# Mutating an antibody Fv against a bacterial toxin

The site on this bacterial toxin posed a problem of mixed chemistry: acidic and basic side chains crowded a helix and its neighboring loops, with nonpolar groups scattered among them. A binder had to cover that surface without stranding charges away from water or bringing like charges together.

Target sequence: MRNKRIEFNTEKNDWLKKERGISFEEVIRAIESEAGLLDDVQHSLHKHQHVFVINMRGYAYNVPYVEDEEKIFLKTAYPSRKAKKIYKLK

Starting Fv: VH: EVQLVQSGAEVKKPGSSVKVSCKASGYTFTRSIMNWVRQAPGQGLEWMGEILLRSGVTFYAQKFQGRVTITADKSTSTAYMELSSLRSEDTAVYYCARISTKGPNLWHLDYWGQGTTVTVSS VL: DIQMTQSPSSLSASVGDRVTITCRISENAGNMLAWYQQKPGKAPKLLIYAADNLEDGVPSRFSGSGSGTDFTLTISSLQPEDFATYYCQHMLGAVLTFGQGTKLEIK

The two are predicted to dock like this:
Amino acid sequence: MRNKRIEFNTEKNDWLKKERGISFEEVIRAIESEAGLLDDVQHSLHKHQHVFVINMRGYAYNVPYVEDEEKIFLKTAYPSRKAKKIYKLK
Amino acid sequence: EVQLVQSGAEVKKPGSSVKVSCKASGYTFTRSIMNWVRQAPGQGLEWMGEILLRSGVTFYAQKFQGRVTITADKSTSTAYMELSSLRSEDTAVYYCARISTKGPNLWHLDYWGQGTTVTVSS
Amino acid sequence: DIQMTQSPSSLSASVGDRVTITCRISENAGNMLAWYQQKPGKAPKLLIYAADNLEDGVPSRFSGSGSGTDFTLTISSLQPEDFATYYCQHMLGAVLTFGQGTKLEIK
Repeated sequence: MRNKRIEFNTEKNDWLKKERGISFEEVIRAIESEAGLLDDVQHSLHKHQHVFVINMRGYAYNVPYVEDEEKIFLKTAYPSRKAKKIYKLK
Repeated sequence: EVQLVQSGAEVKKPGSSVKVSCKASGYTFTRSIMNWVRQAPGQGLEWMGEILLRSGVTFYAQKFQGRVTITADKSTSTAYMELSSLRSEDTAVYYCARISTKGPNLWHLDYWGQGTTVTVSS
Repeated sequence: DIQMTQSPSSLSASVGDRVTITCRISENAGNMLAWYQQKPGKAPKLLIYAADNLEDGVPSRFSGSGSGTDFTLTISSLQPEDFATYYCQHMLGAVLTFGQGTKLEIK
């Protein structure tokens, strides 16, 4: 895990809490824990973006992010049935 | 062996602040999450907040937002909790406790400090 | 707002009894529930994590079950050292929540 600070949009976070029952705070705990971070891959469509793949509550989530020299900015988080199968979560 | 050793008991006046320390040993300090939980006399457990020790990111319970500050010193493997504007209802035992490092989906507190009694009285 | 309710709030039982304590959570928790034991003057001690996993060093008479909203801690044959207060704990949105506790007294 990089030593950079992690930031996010607070309005997006409010939306995630309301619409998906998750939060960036929980995402950050997963990214920062050795057991919660499954992978860190380049975004398939937006080559300048990366995706954290995390285990959160036993389910896989994709977390697109961008990065500069000082920070990591989380864009969103969504569940992924494909990632759950790939990383064999139960 | 994992150990969390807390600073000694404190007696404080209303309006002052207290800073409790929690020194960790027996594991890689920066790979875990340190939590603070308090317990008023005769009452249940009350979560106050946590610090992600690798990054320094903190999360606080809404009740304590604005009054609690959780910090850490990586060089000494020590976490701190500071509670300001103390009131008599802040009289409690304050515990540090770490999140388990055993696997994914573990959000439980596997090791706890011995507790620090803070008494707030005039 | 997550509501966590333990039942009963207190109970008395005899050595050798089977004891059951329940924890109900207002939202689906999956298996993200832990149980703790606390003796007077001592820090809480983890018993069960992820609903049904026994922590190392905890006697096998303790067991956990349940998923979703209803969880149970069972002591199969109560021992004198088991009188204590028991707490369930859940996490949602990086907020840890404890049940109100269940005080177990030996008759």

All structures and binding effects were computed with a model, and none was measured. Antibody residues are prefixed HC (heavy chain) or LC (light chain) and numbered sequentially along each chain; unprefixed residues belong to the target. Each step mutated the incumbent, the best design so far, and was compared with it. The first incumbent was the starting Fv, which could not be placed reliably on the toxin.

## Step 1: HC Leu52Phe and HC Arg54Lys

Two CDR-H2 residues, neither with assignable contacts, were exchanged for an aromatic ring and a different cation. The variant was predicted to bind worse. Its placement was also uncertain, leaving no structural explanation, and it was dropped.

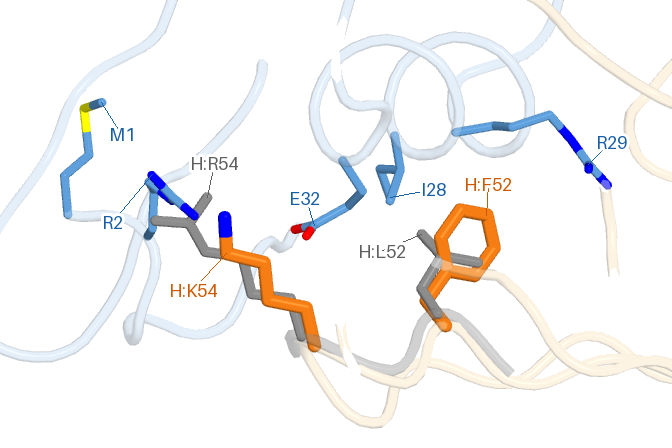
HC Leu52Phe and HC Arg54Lys near Ile28, Arg29 and Glu32, with old side chains gray, new ones orange and target residues blue. The close-ups each come from a single predicted structure, whose polar contacts are dashed; the discussion ignores those that don't recur across predictions.

## Step 2: HC Ser55Tyr, HC Pro104Trp and LC Met91Gln

Large aromatics entered CDR-H2 and CDR-H3, and an amide replaced a CDR-L3 methionine; the old residues had no known partners. The predicted effect was negative. The added bulk brought no dependable binding mode, and the starting Fv stayed.

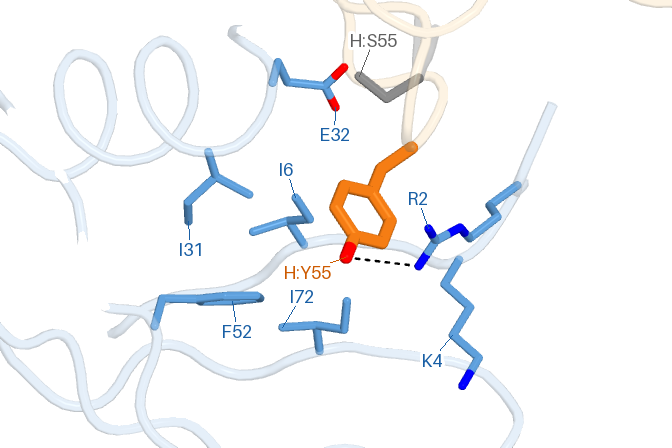
HC Ser55Tyr with Lys4, Ile6, Ile31 and Glu32.

## Step 3: HC Leu52Arg and HC Pro104Ser

This step put a positive charge in CDR-H2 and removed a backbone-restraining proline from CDR-H3, at positions without established contacts. The pair was predicted to weaken binding and was discarded. The complex remained too uncertain to show why.

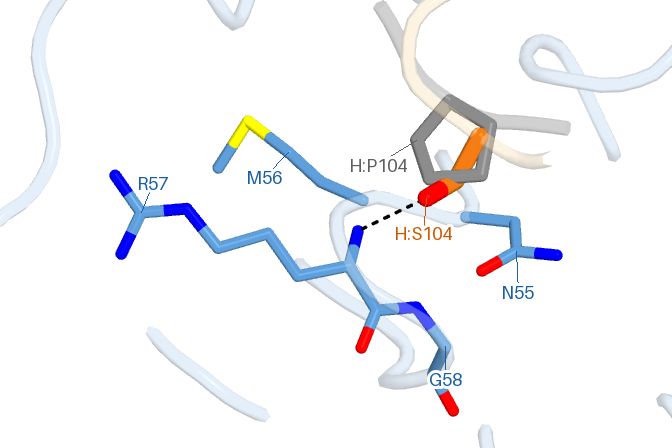
HC Pro104Ser near Asn55, Met56 and Arg57, with the old binder superposed on the new pose.

## Step 4: HC Leu52Tyr, LC Leu92Phe and LC Leu96Ile

Leucines of unknown role became aromatic in CDR-H2 and CDR-L3, and another in CDR-L3 became β-branched. Worse binding was predicted, again without a trustworthy orientation. Phe, Arg and Tyr at HC 52 had now each appeared in a rejected variant, though never alone.

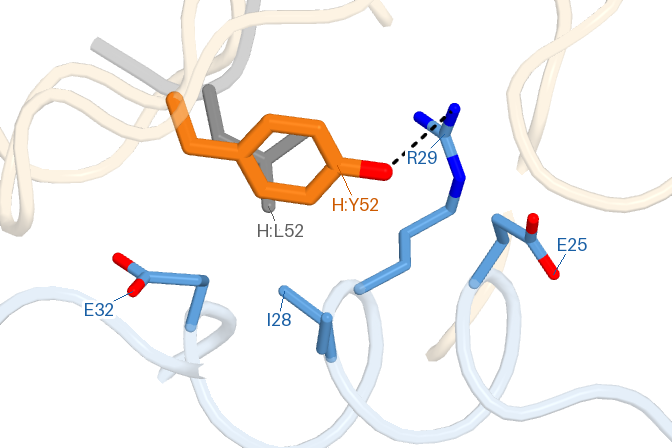
HC Leu52Tyr with Glu25, Ile28, Arg29 and Glu32.

## Step 5: HC Arg54Lys, HC Trp107Arg and LC Ala94Ser

The CDR-H2 lysine returned, alongside an aromatic-to-cation swap in CDR-H3 and a new hydroxyl in CDR-L3. None of the original residues had defined contacts. The predicted effect was negative, and the set was dropped with no reliable structure to apportion the loss.

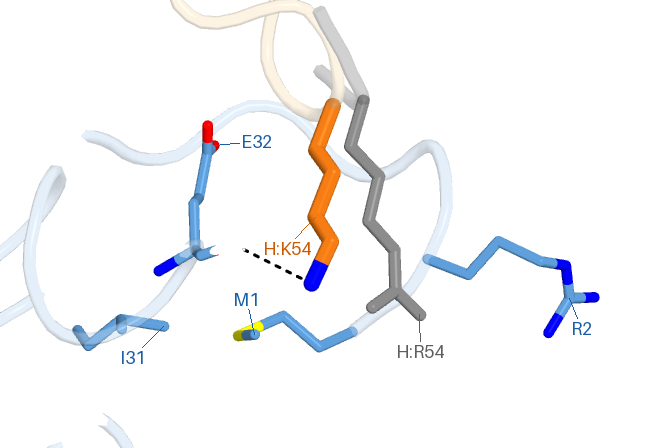
HC Arg54Lys with Met1, Arg2, Ile31 and Glu32.

## Step 6: HC Glu50Met and HC Ile99Tyr

A CDR-H2 carboxylate gave way to a neutral thioether and a CDR-H3 isoleucine to a phenol, both without known partners. This design was predicted to bind worse and was not kept. Its docking was too doubtful to suggest a cause.

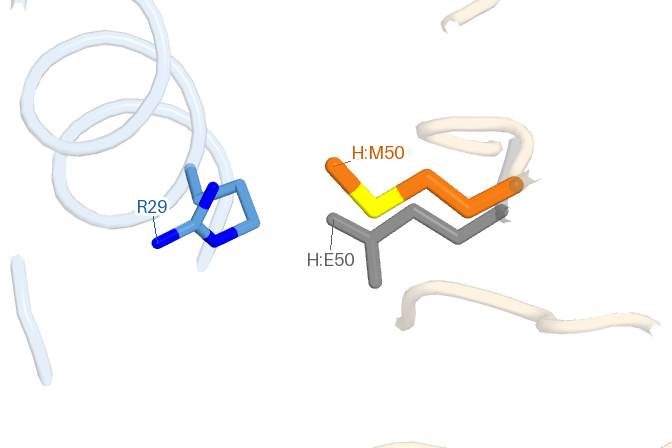
HC Glu50Met beside Arg29.

## Step 7: HC Gly103Asp and LC Gly93Pro

Glycines in CDR-H3 and CDR-L3, with no assigned contacts, acquired a charge and a ring, respectively. The mutations were predicted to weaken binding and were abandoned. Both would restrict backbone freedom, but the unresolved complex could not show whether that mattered.

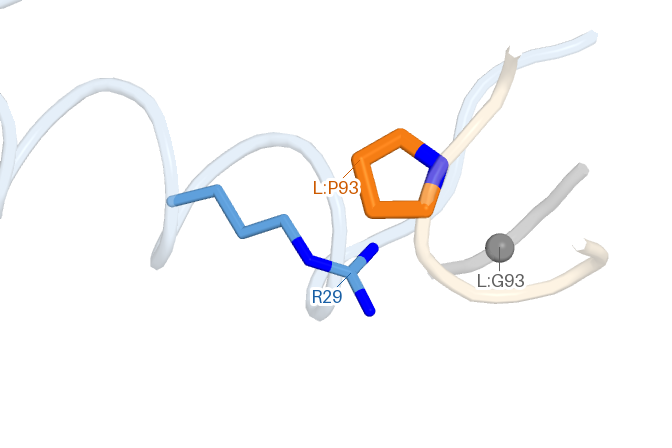
LC Gly93Pro near Arg29, with the old binder superposed on the new pose.

## Step 8: LC Met32Ala and LC Gly93Asp

A CDR-L1 methionine was shortened and the CDR-L3 glycine made acidic; neither had identifiable partners. Predicted binding was essentially unchanged. No settled orientation emerged, and the starting Fv remained the incumbent.

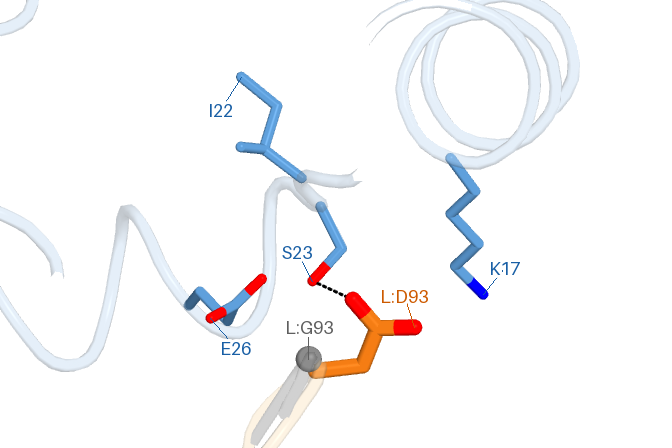
LC Gly93Asp with Lys17, Ile22, Ser23 and Glu26.

## Step 9: HC Glu50Tyr and LC Leu92Glu

One carboxylate was removed from CDR-H2 and another added to CDR-L3, at positions lacking established contacts. The predicted effect was negative, and the pair was rejected. As with the earlier replacement of HC Glu50, a second mutation and an uncertain structure obscured the cause.

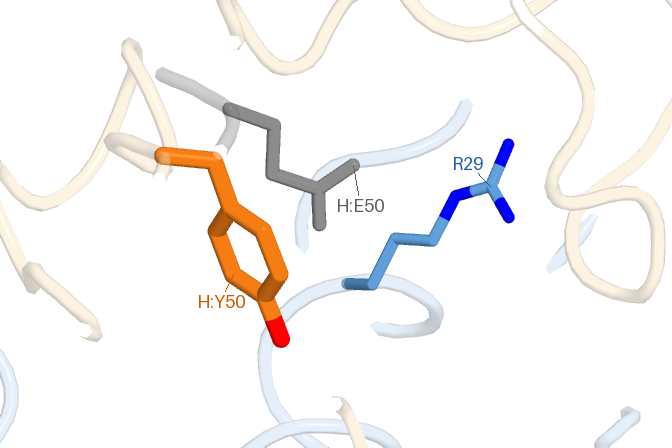
HC Glu50Tyr beside Arg29.

## Step 10: HC Ile99Gln

An isoleucine at the start of CDR-H3, with no known target partner, became a polar amide. The mutant was predicted to bind worse, so isoleucine stayed. No contacts could be assigned to explain this; the branched side chain may have helped support the loop.

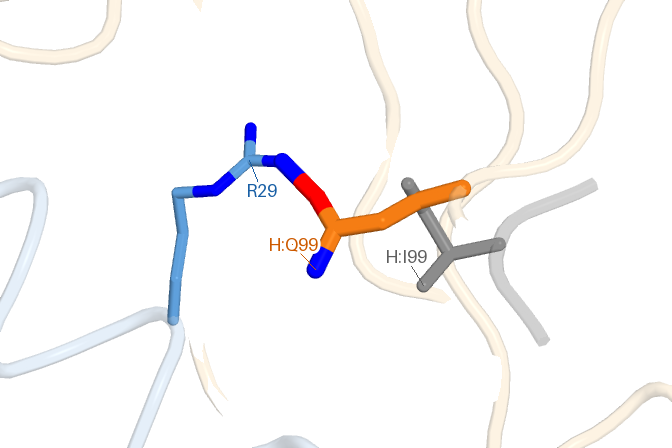
HC Ile99Gln beside Arg29.

## Step 11: HC Val57Ile and LC Gly93Tyr

A CDR-H2 valine gained a carbon and the CDR-L3 glycine gained a phenol side chain; neither had defined contacts. The pair was predicted to bind far better and became the incumbent.

The Fv now adopted a well-defined position. HC Ile57 rested against Glu32, while LC Tyr93 lay across Lys17, Gly21, Ile22 and Ser23 and hydrogen-bonded through its backbone to Glu26. A broad ring could plausibly cover this loop in a way that glycine, proline and aspartate could not. Neither mutation was tested alone, however, so the gain belonged to the pair.

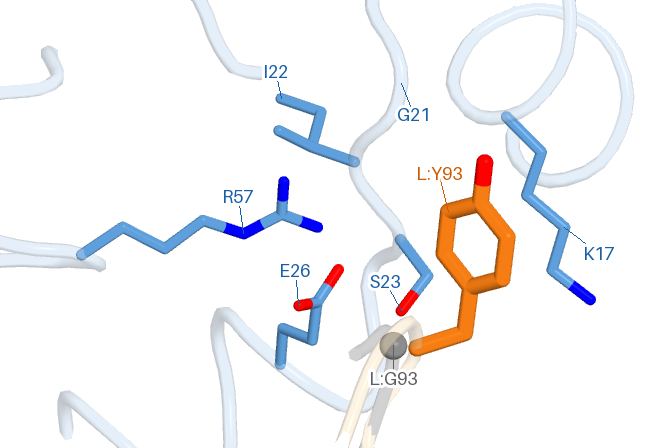
LC Gly93Tyr with Lys17, Gly21, Ile22, Ser23 and Glu26.

## Step 12: HC Pro104Tyr, LC Asn28Gln and LC Leu92Glu

HC Pro104 in CDR-H3 had lain against Ala35. LC Asn28 in CDR-L1 had only grazed Arg57, and LC Leu92 in CDR-L3 had brushed Glu26 and Arg57. Replacing all three was predicted to weaken binding greatly, and the incumbent stood.

HC Tyr104 reached Asn55, Arg57 and Gly58, but neither new LC residue held a lasting contact. Elsewhere, HC Leu52 met Ile28, HC Leu106 met Ser33 and HC Ser55 hydrogen-bonded to Glu32. HC Arg54 lost its hydrogen bond to the Glu32 backbone, and HC Asn105 left Ala30 and Asn55. Losing the proline's rigidity or placing an acid near Glu26 might have been responsible; the step could not separate them.

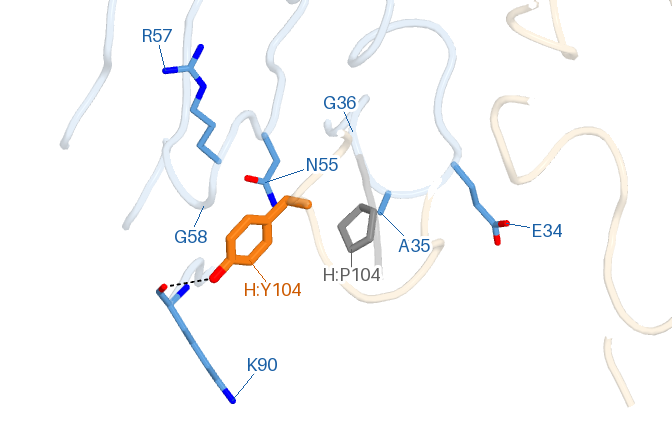
HC Pro104Tyr with Ala35, Asn55, Arg57 and Gly58.

## Step 13: HC Lys102Ala

This CDR-H3 lysine, which had made no persistent contact with the toxin, was cut back to a methyl group. The predicted effect was positive, and the mutation was carried forward.

The alanine made no lasting contact either. Instead, HC Arg54 met Met1, HC Ser55 hydrogen-bonded to Glu32 and HC Phe59 settled against Arg29, while HC Pro104 released Ala35 and HC Asn105 released Ala30 and Asn55. The benefit therefore seemed indirect: removing a long, charged side chain may have let the Fv sit differently on the helix.

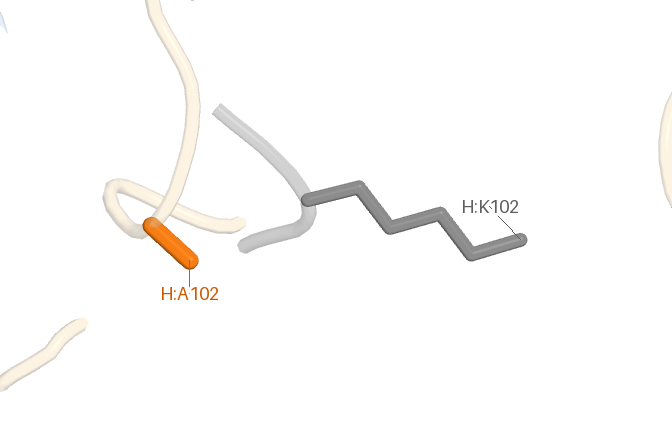
HC Lys102Ala, with the old binder superposed on the new pose and no target residue near enough to draw.

## Step 14: HC Ser100Asn, HC Thr101Ile and LC Gly30Asp

In CDR-H3, HC Thr101 had touched Ser33, whereas HC Ser100 had no steady partner; nor did LC Gly30 in CDR-L1. Together the mutations were predicted to strengthen binding, and this design became the incumbent.

HC Ile101 covered Glu32 and Ser33 and formed a backbone-to-backbone hydrogen bond with Glu34. LC Asp30 made a salt bridge with Arg57. HC Asn100 had no regular contact, and HC Arg54 moved off Met1. Better coverage of the helix end and the new charge pair were both plausible contributors, although neither was isolated.

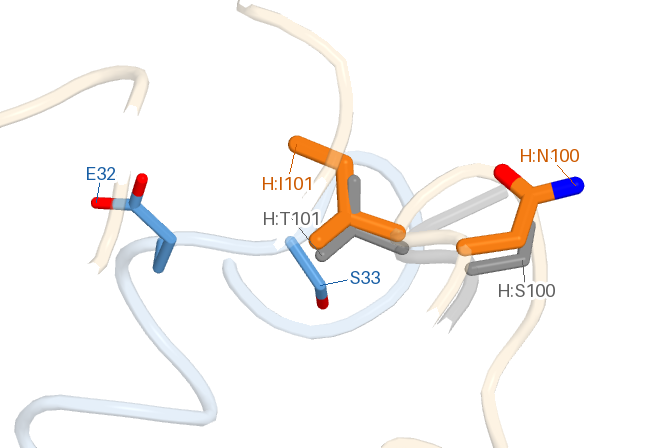
HC Thr101Ile and HC Ser100Asn with Glu32 and Ser33.

## Step 15: HC Leu106Asp

HC Leu106 in CDR-H3 had nestled against Arg29 and Ser33, with its backbone hydrogen-bonded to Arg29. The aspartate variant was predicted to bind worse, and leucine was retained.

The backbone bond survived, a salt bridge to Arg29 appeared and HC Leu52 reached Ile28, but the leucine's packing was gone. Arg29 already had an acidic partner in HC Glu50, so another carboxylate probably gained too little to repay its desolvation and the lost nonpolar contact.

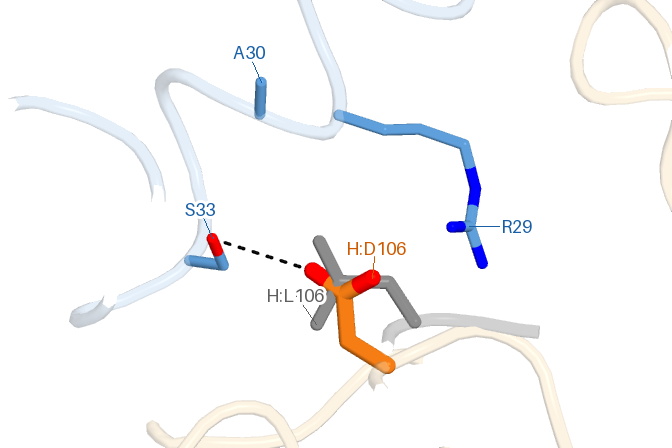
HC Leu106Asp with Arg29, Ala30 and Ser33.

## Step 16: LC Ala94Glu

LC Ala94 in CDR-L3 had sat against Glu25. Glutamate in its place was predicted to bind far worse and was rejected. The Fv could no longer be placed with confidence, so no new contacts were assignable. A longer, negative side chain probably crowded and repelled Glu25, with Glu26 close by.

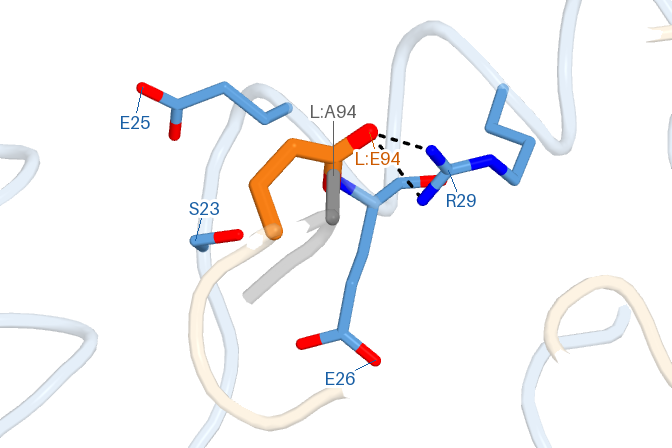
LC Ala94Glu with Ser23, Glu25, Glu26 and Arg29.

## The final design

The best design came from step 14 and carried HC Val57Ile, HC Ser100Asn, HC Thr101Ile, HC Lys102Ala, LC Gly30Asp and LC Gly93Tyr. It was predicted to bind far better than the starting Fv, through a confidently modelled interface.

Final Fv: VH: EVQLVQSGAEVKKPGSSVKVSCKASGYTFTRSIMNWVRQAPGQGLEWMGEILLRSGITFYAQKFQGRVTITADKSTSTAYMELSSLRSEDTAVYYCARINIAGPNLWHLDYWGQGTTVTVSS VL: DIQMTQSPSSLSASVGDRVTITCRISENADNMLAWYQQKPGKAPKLLIYAADNLEDGVPSRFSGSGSGTDFTLTISSLQPEDFATYYCQHMLYAVLTFGQGTKLEIK

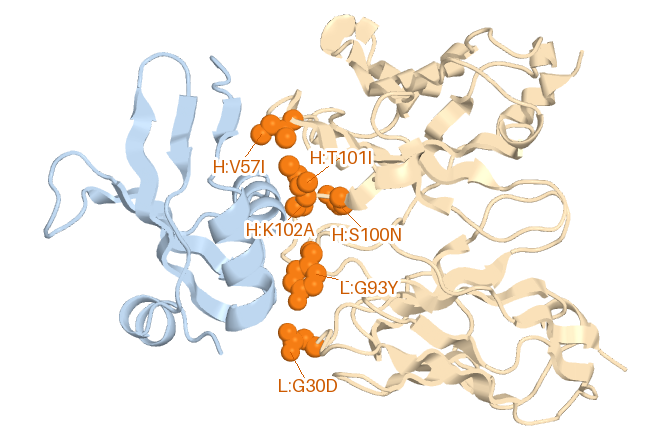
The final complex, with the target pale blue, the binder pale orange and side chains that differ from the start as orange spheres.

## What the predictions favored at this site

The modelled interface centered on the helix bearing Arg29 and Glu32. Arg29 took an acidic partner, HC Glu50, amid nonpolar side chains from HC Leu52, HC Phe59, HC Leu106 and LC Met91. Glu32 was held by hydrogen bonds from the backbone of HC Leu53, HC Arg54 and HC Ser55, and from the side chains of the latter two. Branched hydrophobic residues lay on either side, HC Ile57 now against Ile6 and Ile28, and HC Ile101 against Glu32 and Ser33.

At the edges, the favored design had an aromatic ring at LC 93 over Lys17 and the Gly21–Ser23 loop, and complementary charges: HC Arg31 with Glu34, and LC Asp30 with Arg57, which LC Met32 also touched. These preferences rested on modelled contacts and grouped mutations.

Single mutations gave the clearest guidance. The predictions favored alanine over lysine at HC 102, a nonpolar leucine at HC 106, a small neutral residue at LC 94 and, in the starting Fv, isoleucine over glutamine at HC 99. They argued against placing an acid opposite Glu25, and against trading nonpolar packing on Arg29 for an extra salt bridge.